User: A tryptophan sits on a strand of my target, a glyoxalase-like domain protein from Microbacterium laevaniformans, in a site made of strands and loops. How does this 64-residue minibinder meet it?

Target: MTVSNLKSITLFVADQDAALAFYAHKLGFTVRQDVSNGEHRWLEVVPQNAQTGVLLLRPFPGIQAGTARGIMLAVPDVETAATELREAGVEVSGPTQMPWGLEATFSDPDGNGFVLSAA

Starting binder: SVNMKDLTFDELIERAKEKLPEEAKEAEEIADSKGYDEDDKKYFLWVYIGKKVGMEELLDAVNQ

A model of the two together, with the target as the first chain:
Amino acid sequence: MTVSNLKSITLFVADQDAALAFYAHKLGFTVRQDVSNGEHRWLEVVPQNAQTGVLLLRPFPGIQAGTARGIMLAVPDVETAATELREAGVEVSGPTQMPWGLEATFSDPDGNGFVLSAA
Amino acid sequence: SVNMKDLTFDELIERAKEKLPEEAKEAEEIADSKGYDEDDKKYFLWVYIGKKVGMEELLDAVNQ
């Protein structure tokens, strides 16, 4: 068996407008698709030059927003990225030196958790 | 971009079921097994088909 790609991951968010502002304006993701059918919004964002998108959806019944953890984002410099996020008003923990390098952590507005790591 | 403002969400779902019947049946069976009400089944169906065939293909199908 050969996996061809990681197409996307789904993150559940309570407020898609707030999520778009966070991912696009604070993390610098681009909008791949933003399609409304009048009642529901299909919102997919992607890191610049990445293949794998992040689909930001309102939860289904029984699903809580903000439960994802440990999504690792590659940045050129962890200290610089953490400083930029703090300047944008994001609460960032670290950086902390791990055996594999520096890591800093933060959450989106719903509590979905991310780790900044060196590229 | 596709403009869907002339169709209600219910009409879009019925067209999705007509144009993509196997995908819709799959989605309905999963939603039924989870006990979703009618509105949540429609939301699930829309997302399921969008993931299965891609949102562009779903939009093309429902706007024909």
């Amino acid at each position: 068996m050969t996996v061809s790609n990681l197409k996307s991951i789904t993150l559940f968010v309570a407020d898609q407008d707030a999520a778009l502002a966070f991912y696009a304006h604070k993390l610098g993701f681009t909008v791949r698709q933003d399609v409304s059918n009048g009642e529901h919004r299909w919102l997919e964002v992607v890191p610049q030059n990445a293949q794998t998108g992040v689909l930001l959806l309102r939860p289904f019944p029984g699903i809580q927003a903000g439960t994802a953890r440990g999504i690792m984002l590659a940045v050129p410099d962890v200290e610089t990225a953490a400083t930029e996020l703090r300047e944008a008003g994001v609460e960032v923990s670290g950086p902390t030196q791990m055996p594999w390098g520096l890591e800093a952590t933060f959450s989106d507005p719903d509590g979905n958790g991310f780790v900044l790591s060196a590229a | 971009s596709v403009n869907m403002k002339d169709l209600t969400f219910d009409e879009l779902i019925e067209r999705a079921k007509e144009k993509l019947p196997e995908e819709a049946k799959e989605a309905e069976e999963i939603a039924d097994s989870k006990g979703y009400d009618e509105d949540d089944k429609k939301y699930f169906l829309w997302v399921y088909i969008g993931k299965k065939v891609g949102m562009e293909e779903l939009l093309d199908a429902v706007n024909q």

Model: That tryptophan, W42, touches binder K51 and M55. Binder helix 3 also reaches target L57, F60 and P61, while helix 1 lies against target N37, E39 and H40. All structures and outcomes here are computed predictions, not measurements. Each variant is compared with its parent, the best design so far.

User: Does D40Y+V47I+L59M in the binder strengthen or weaken the complex?

Model: It is predicted to weaken it greatly. In the parent, helix 3 places D40 against target P61 and V47 against target L57 and F60, while L59 in helix 4 meets target V35. The variant cannot be placed reliably, and no single substitution can be blamed.

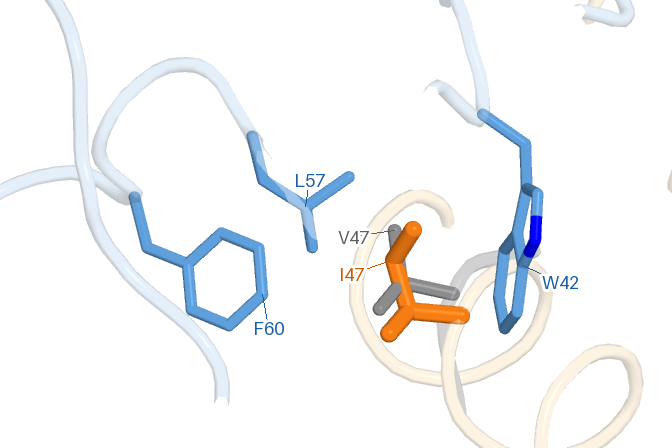
V47I beside target W42, L57 and F60, with the old side chain gray, the new one orange and target residues blue. Throughout, dashed lines are the polar contacts of just the one model drawn; the discussion ignores those that don't recur across predictions.

User: What is the expected outcome of M4Y relative to the parent?

Model: Likely comparable, so the parent stays. This loop residue trades target N37 for V35, and binder W46 makes the same switch, apparently an even exchange.

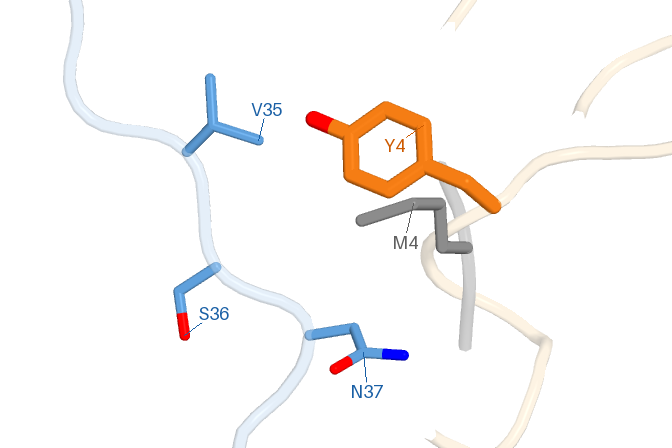
M4Y with target V35, S36 and N37.

User: Does M4S+F9M+K51P hurt or help binding?

Model: It hurts badly, by prediction. The parent's M4 and F9 touch target N37, and its K51 hydrogen-bonds to target T10 while lying against W42 and L55. No dependable complex emerges for the variant. Proline may disrupt helix 3, though its effect is not isolated.

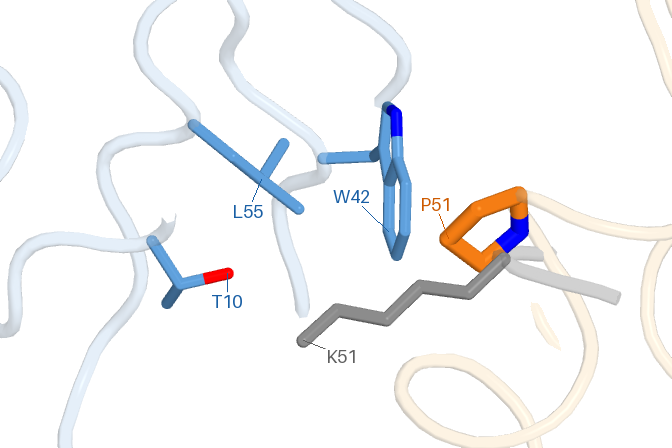
K51P with target T10, W42 and L55.

User: Is the effect of F9E on affinity positive, negative or null?

Model: Negative, as modelled. F9 in helix 1 rests against target N37, E39 and H40, whereas glutamate leaves the binder's placement uncertain. In this parent, exchanging a ring for a charge may lose packing without compensation.

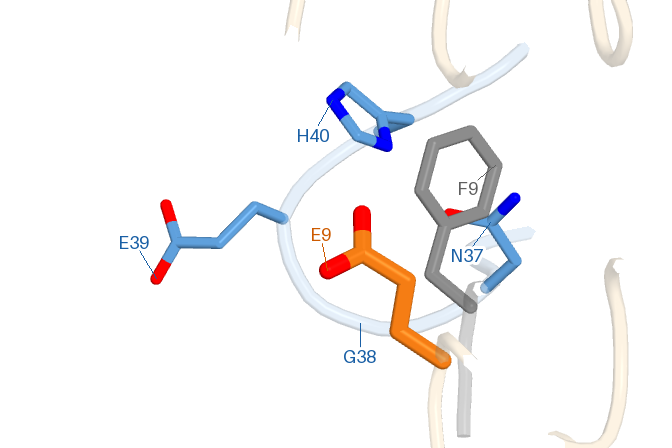
F9E with target N37, G38, E39 and H40.

User: Is Y43H a gain, a loss or neutral?

Model: A predicted loss. Y43 in helix 3 contacts target H40, R58 and F60 and hydrogen-bonds to the R58 backbone. The variant has no reliable fit, perhaps because the shorter histidine cannot span those partners.

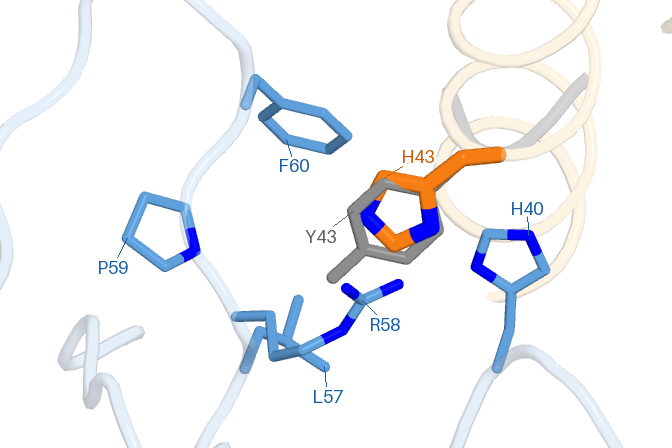
Y43H with target H40, R58 and F60.

User: Is binding impaired by F9L?

Model: No, it is predicted to be preserved. Leucine touches target N37, E39 and H40 just as phenylalanine does, suggesting that an aromatic ring is unnecessary here. The starting design remains the parent.

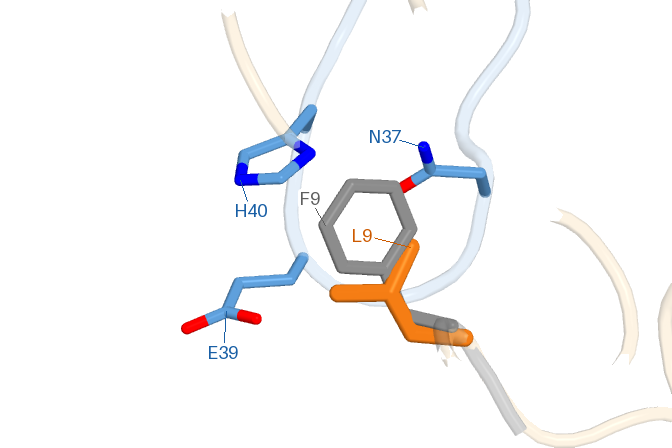
F9L with target N37, E39 and H40.

User: Does M4Y+K34L+W46F strengthen or weaken the complex?

Model: It strengthens the modelled complex, and this variant becomes the parent. Binder position 4 moves from target N37 to V35, and position 46 in helix 3 from target N37 to W42. Position 34 in helix 2 makes no consistent contact before or after. Elsewhere, binder L7 gains a backbone hydrogen bond to target N37, and binder Y36 reaches target F60. M4Y alone is neutral, so the other substitutions probably contribute, separately or in combination with it.

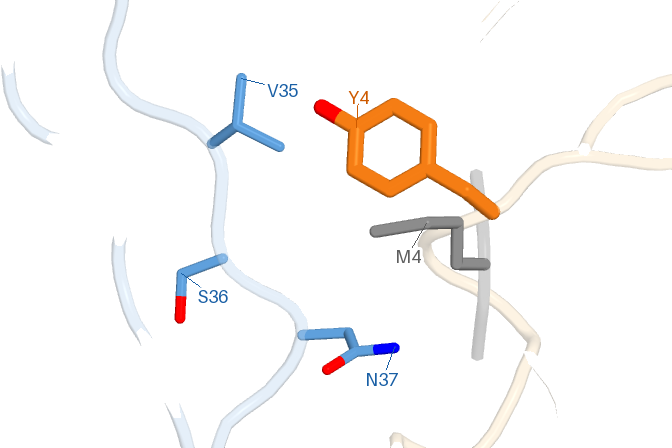
M4Y with target V35, S36 and N37.

User: What should I expect from K51Y relative to this parent?

Model: Likely improved binding, and it is carried forward. At this helix 3 position, tyrosine keeps lysine's hydrogen bond to target T10 and its contact with W42, and adds L55, although binder M55 loses target Q33. An uncharged ring plausibly suits this largely hydrophobic patch better than lysine does.

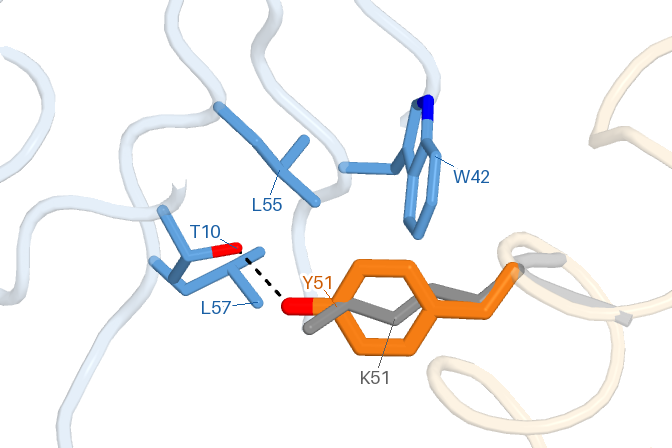
K51Y with target T10, W42, L55 and L57.

User: Does Y51L hurt or help?

Model: Neither, by prediction, so Y51 stays. Leucine retains target W42 but gives up L55 and the hydrogen bond to T10. Tyrosine's advantage over lysine may therefore owe more to uncharged bulk beside the tryptophan than to those other contacts.

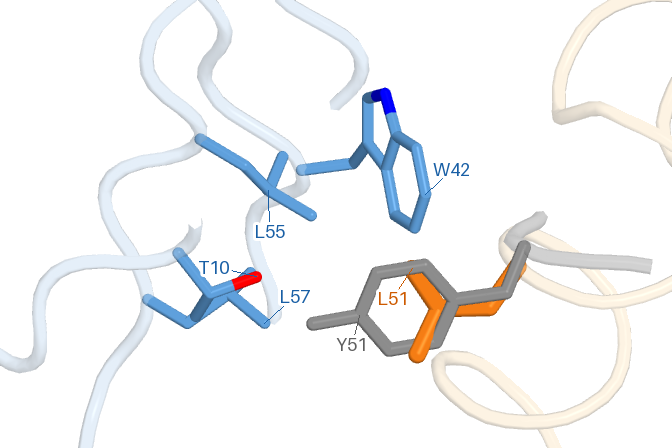
Y51L with target T10, W42, L55 and L57.

User: Is the effect of L12Q+D40F+M55I positive, negative or null?

Model: Strongly negative for predicted affinity. In the parent, L12 meets target N37, D40 meets target P61, and M55 in helix 4 lies against target V35 and W42. The variant has no trustworthy bound arrangement. Branched isoleucine might fit poorly where flexible methionine sits, but any of the three could be responsible.

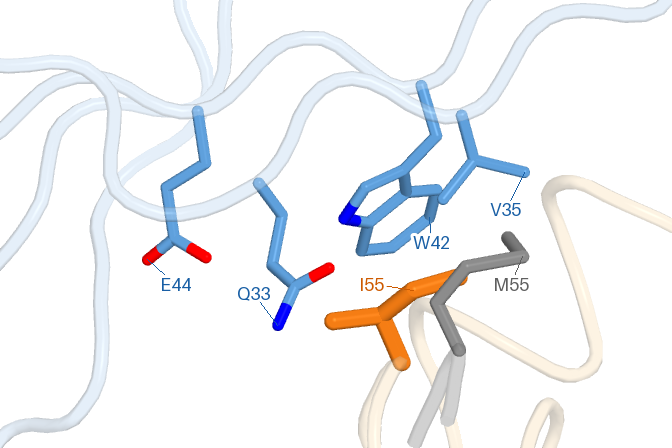
M55I with target Q33, V35, W42 and E44.

User: Would you label Y36F+D40E+E56D a gain, a loss or neutral?

Model: Neutral, as computed, and the parent is kept. Binder positions 36 and 40 both still touch target P61, so the tyrosine hydroxyl looks dispensable. In helix 4, D56 hydrogen-bonds to target Q33, which E56 only grazes, yet the combination brings no net benefit.

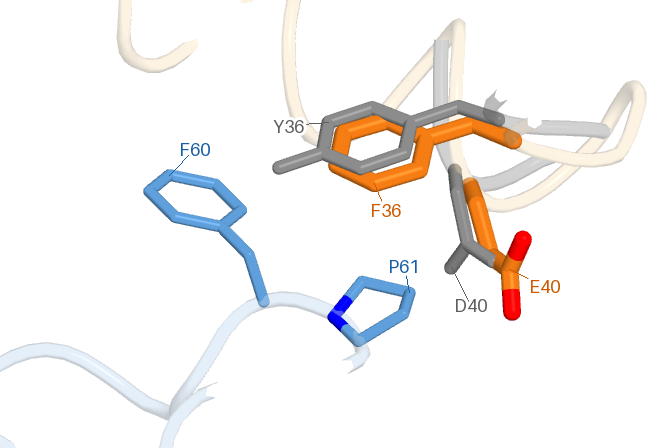
Y36F+D40E with target F60 and P61.

User: Is binding impaired by Y36I?

Model: Yes, the predicted impairment is severe. The parent's loop residue Y36 leans on target P61, and with isoleucine the binder cannot be positioned with confidence. Since phenylalanine is tolerated in the preceding combination, a flat ring probably suits the proline better than a branched side chain.

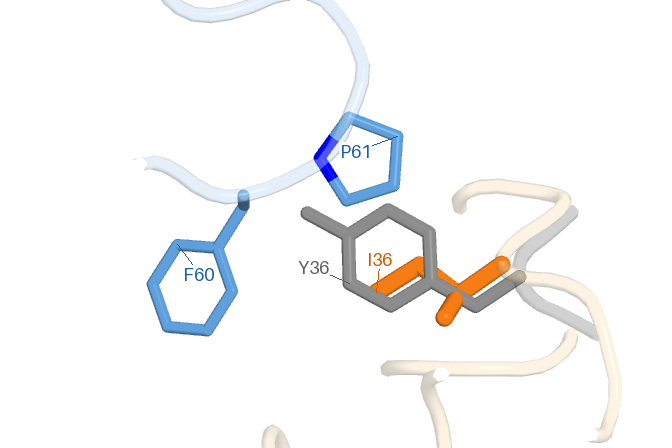
Y36I with target F60 and P61.

User: Does G50L strengthen or weaken the complex?

Model: It is expected to weaken it sharply. G50 in helix 3 only brushes target W42, and the leucine variant finds no convincing fit. Glycine probably leaves room for the tryptophan that leucine would crowd.

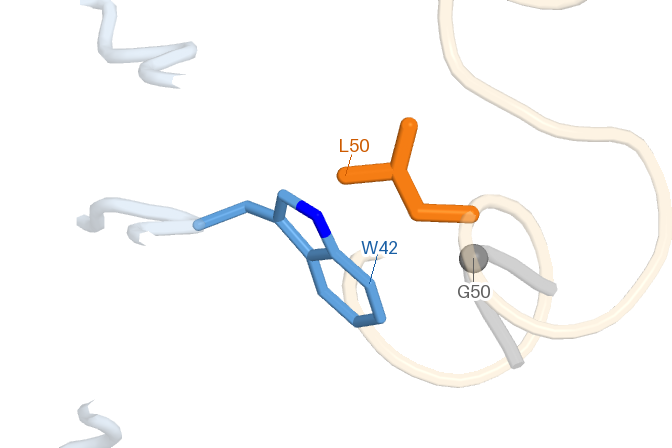
G50L with target W42.

User: What is the expected outcome of F9E on the current parent?

Model: Likely improved, and it is carried forward. Here F9 touches target N37 and H40, with a backbone hydrogen bond to N37. E9 instead lies against target G38 and H40 and hydrogen-bonds to the E39 backbone, while binder Y51 gains target L57. The same substitution is unfavorable in the starting design, so the intervening changes may position the carboxylate where the target loop can offer it a partner.

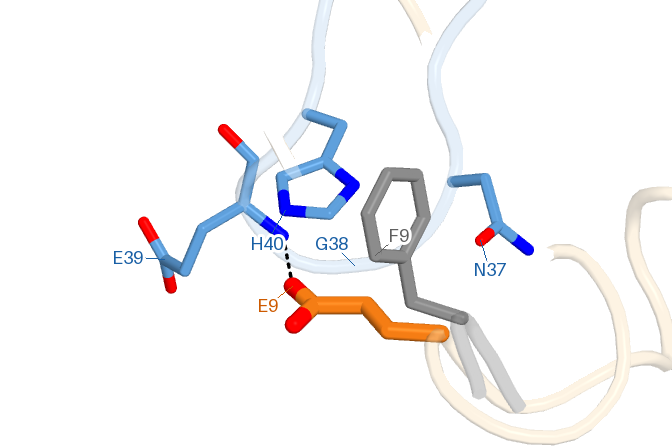
F9E with target N37, G38, E39 and H40.

User: Does K42R+Y43S+E56Y hurt or help?

Model: It hurts predicted binding greatly. The parent's K42 and E56 only skim target H40 and Q33, respectively, whereas its Y43 engages target H40, R58 and F60. The variant's placement is unresolved. Losing that tyrosine is a plausible cause, consistent with Y43H, but the other substitutions may contribute.

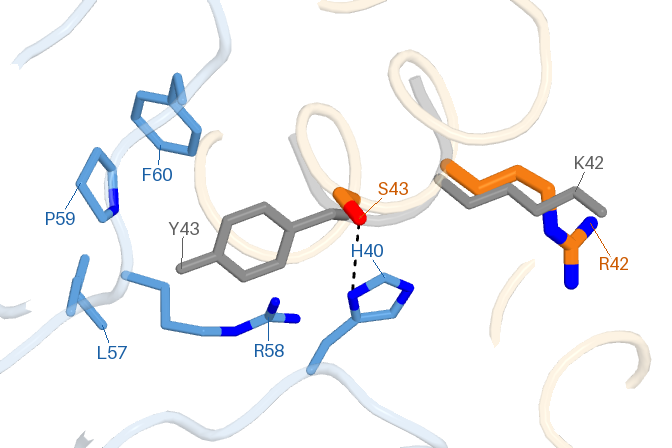
Y43S+K42R with target H40, R58 and F60.

User: Is the effect of L7F+Y36H+F44P positive, negative or null?

Model: Strongly negative, as modelled. In the parent, loop residue L7 makes a backbone hydrogen bond to target N37, Y36 meets target P61, and F44 meets target F60. The variant yields no credible arrangement. Proline could distort helix 3 as well as remove an aromatic contact, but the three effects cannot be separated.

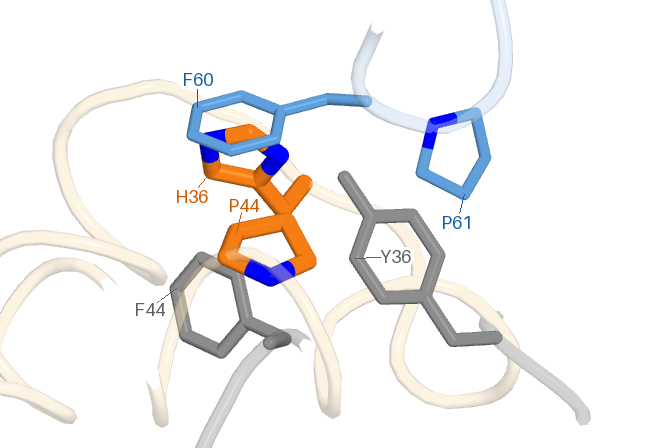
F44P+Y36H with target F60 and P61.

User: Which design is best overall?

Model: The one carrying M4Y+F9E+K34L+W46F+K51Y. Its predicted binding is far better than the starting design's, and its interface is modelled with confidence.

Final binder: SVNYKDLTEDELIERAKEKLPEEAKEAEEIADSLGYDEDDKKYFLFVYIGYKVGMEELLDAVNQ

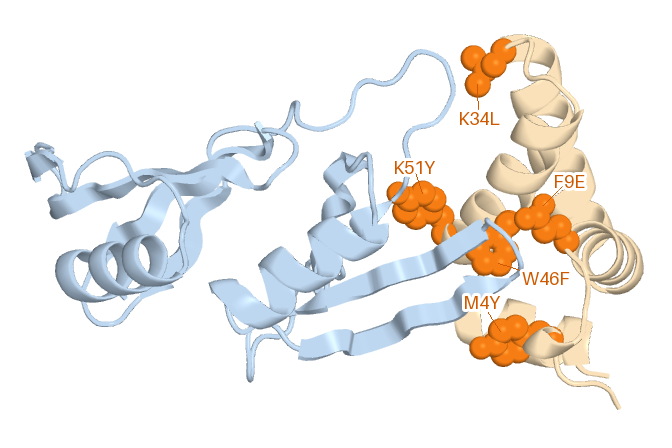
The whole final complex, with the target pale blue, the binder pale orange and side chains that differ from the start as orange spheres.

User: What does this target want from a binder?

Model: The predictions favor uncharged packing around target W42, supplied by binder F46, M55 and Y51, with leucine serving about as well at 51. Binder Y43, F44 and V47 cover target F60, with the tyrosine also hydrogen-bonding to the target R58 backbone. Target P61 appears to prefer tyrosine or phenylalanine at binder position 36.

Binder Y4, M55 and L59 provide hydrophobic contact with target V35, while Y4 and L7 make backbone hydrogen bonds to target N37. Glutamate at binder position 9 suits the neighboring target loop, but is favored only with the other retained substitutions present.

The predictions argue against bulk at binder position 50, isoleucine at 36 and shorter replacements for Y43. They also caution against proline in helix 3, although that evidence comes only from combined substitutions.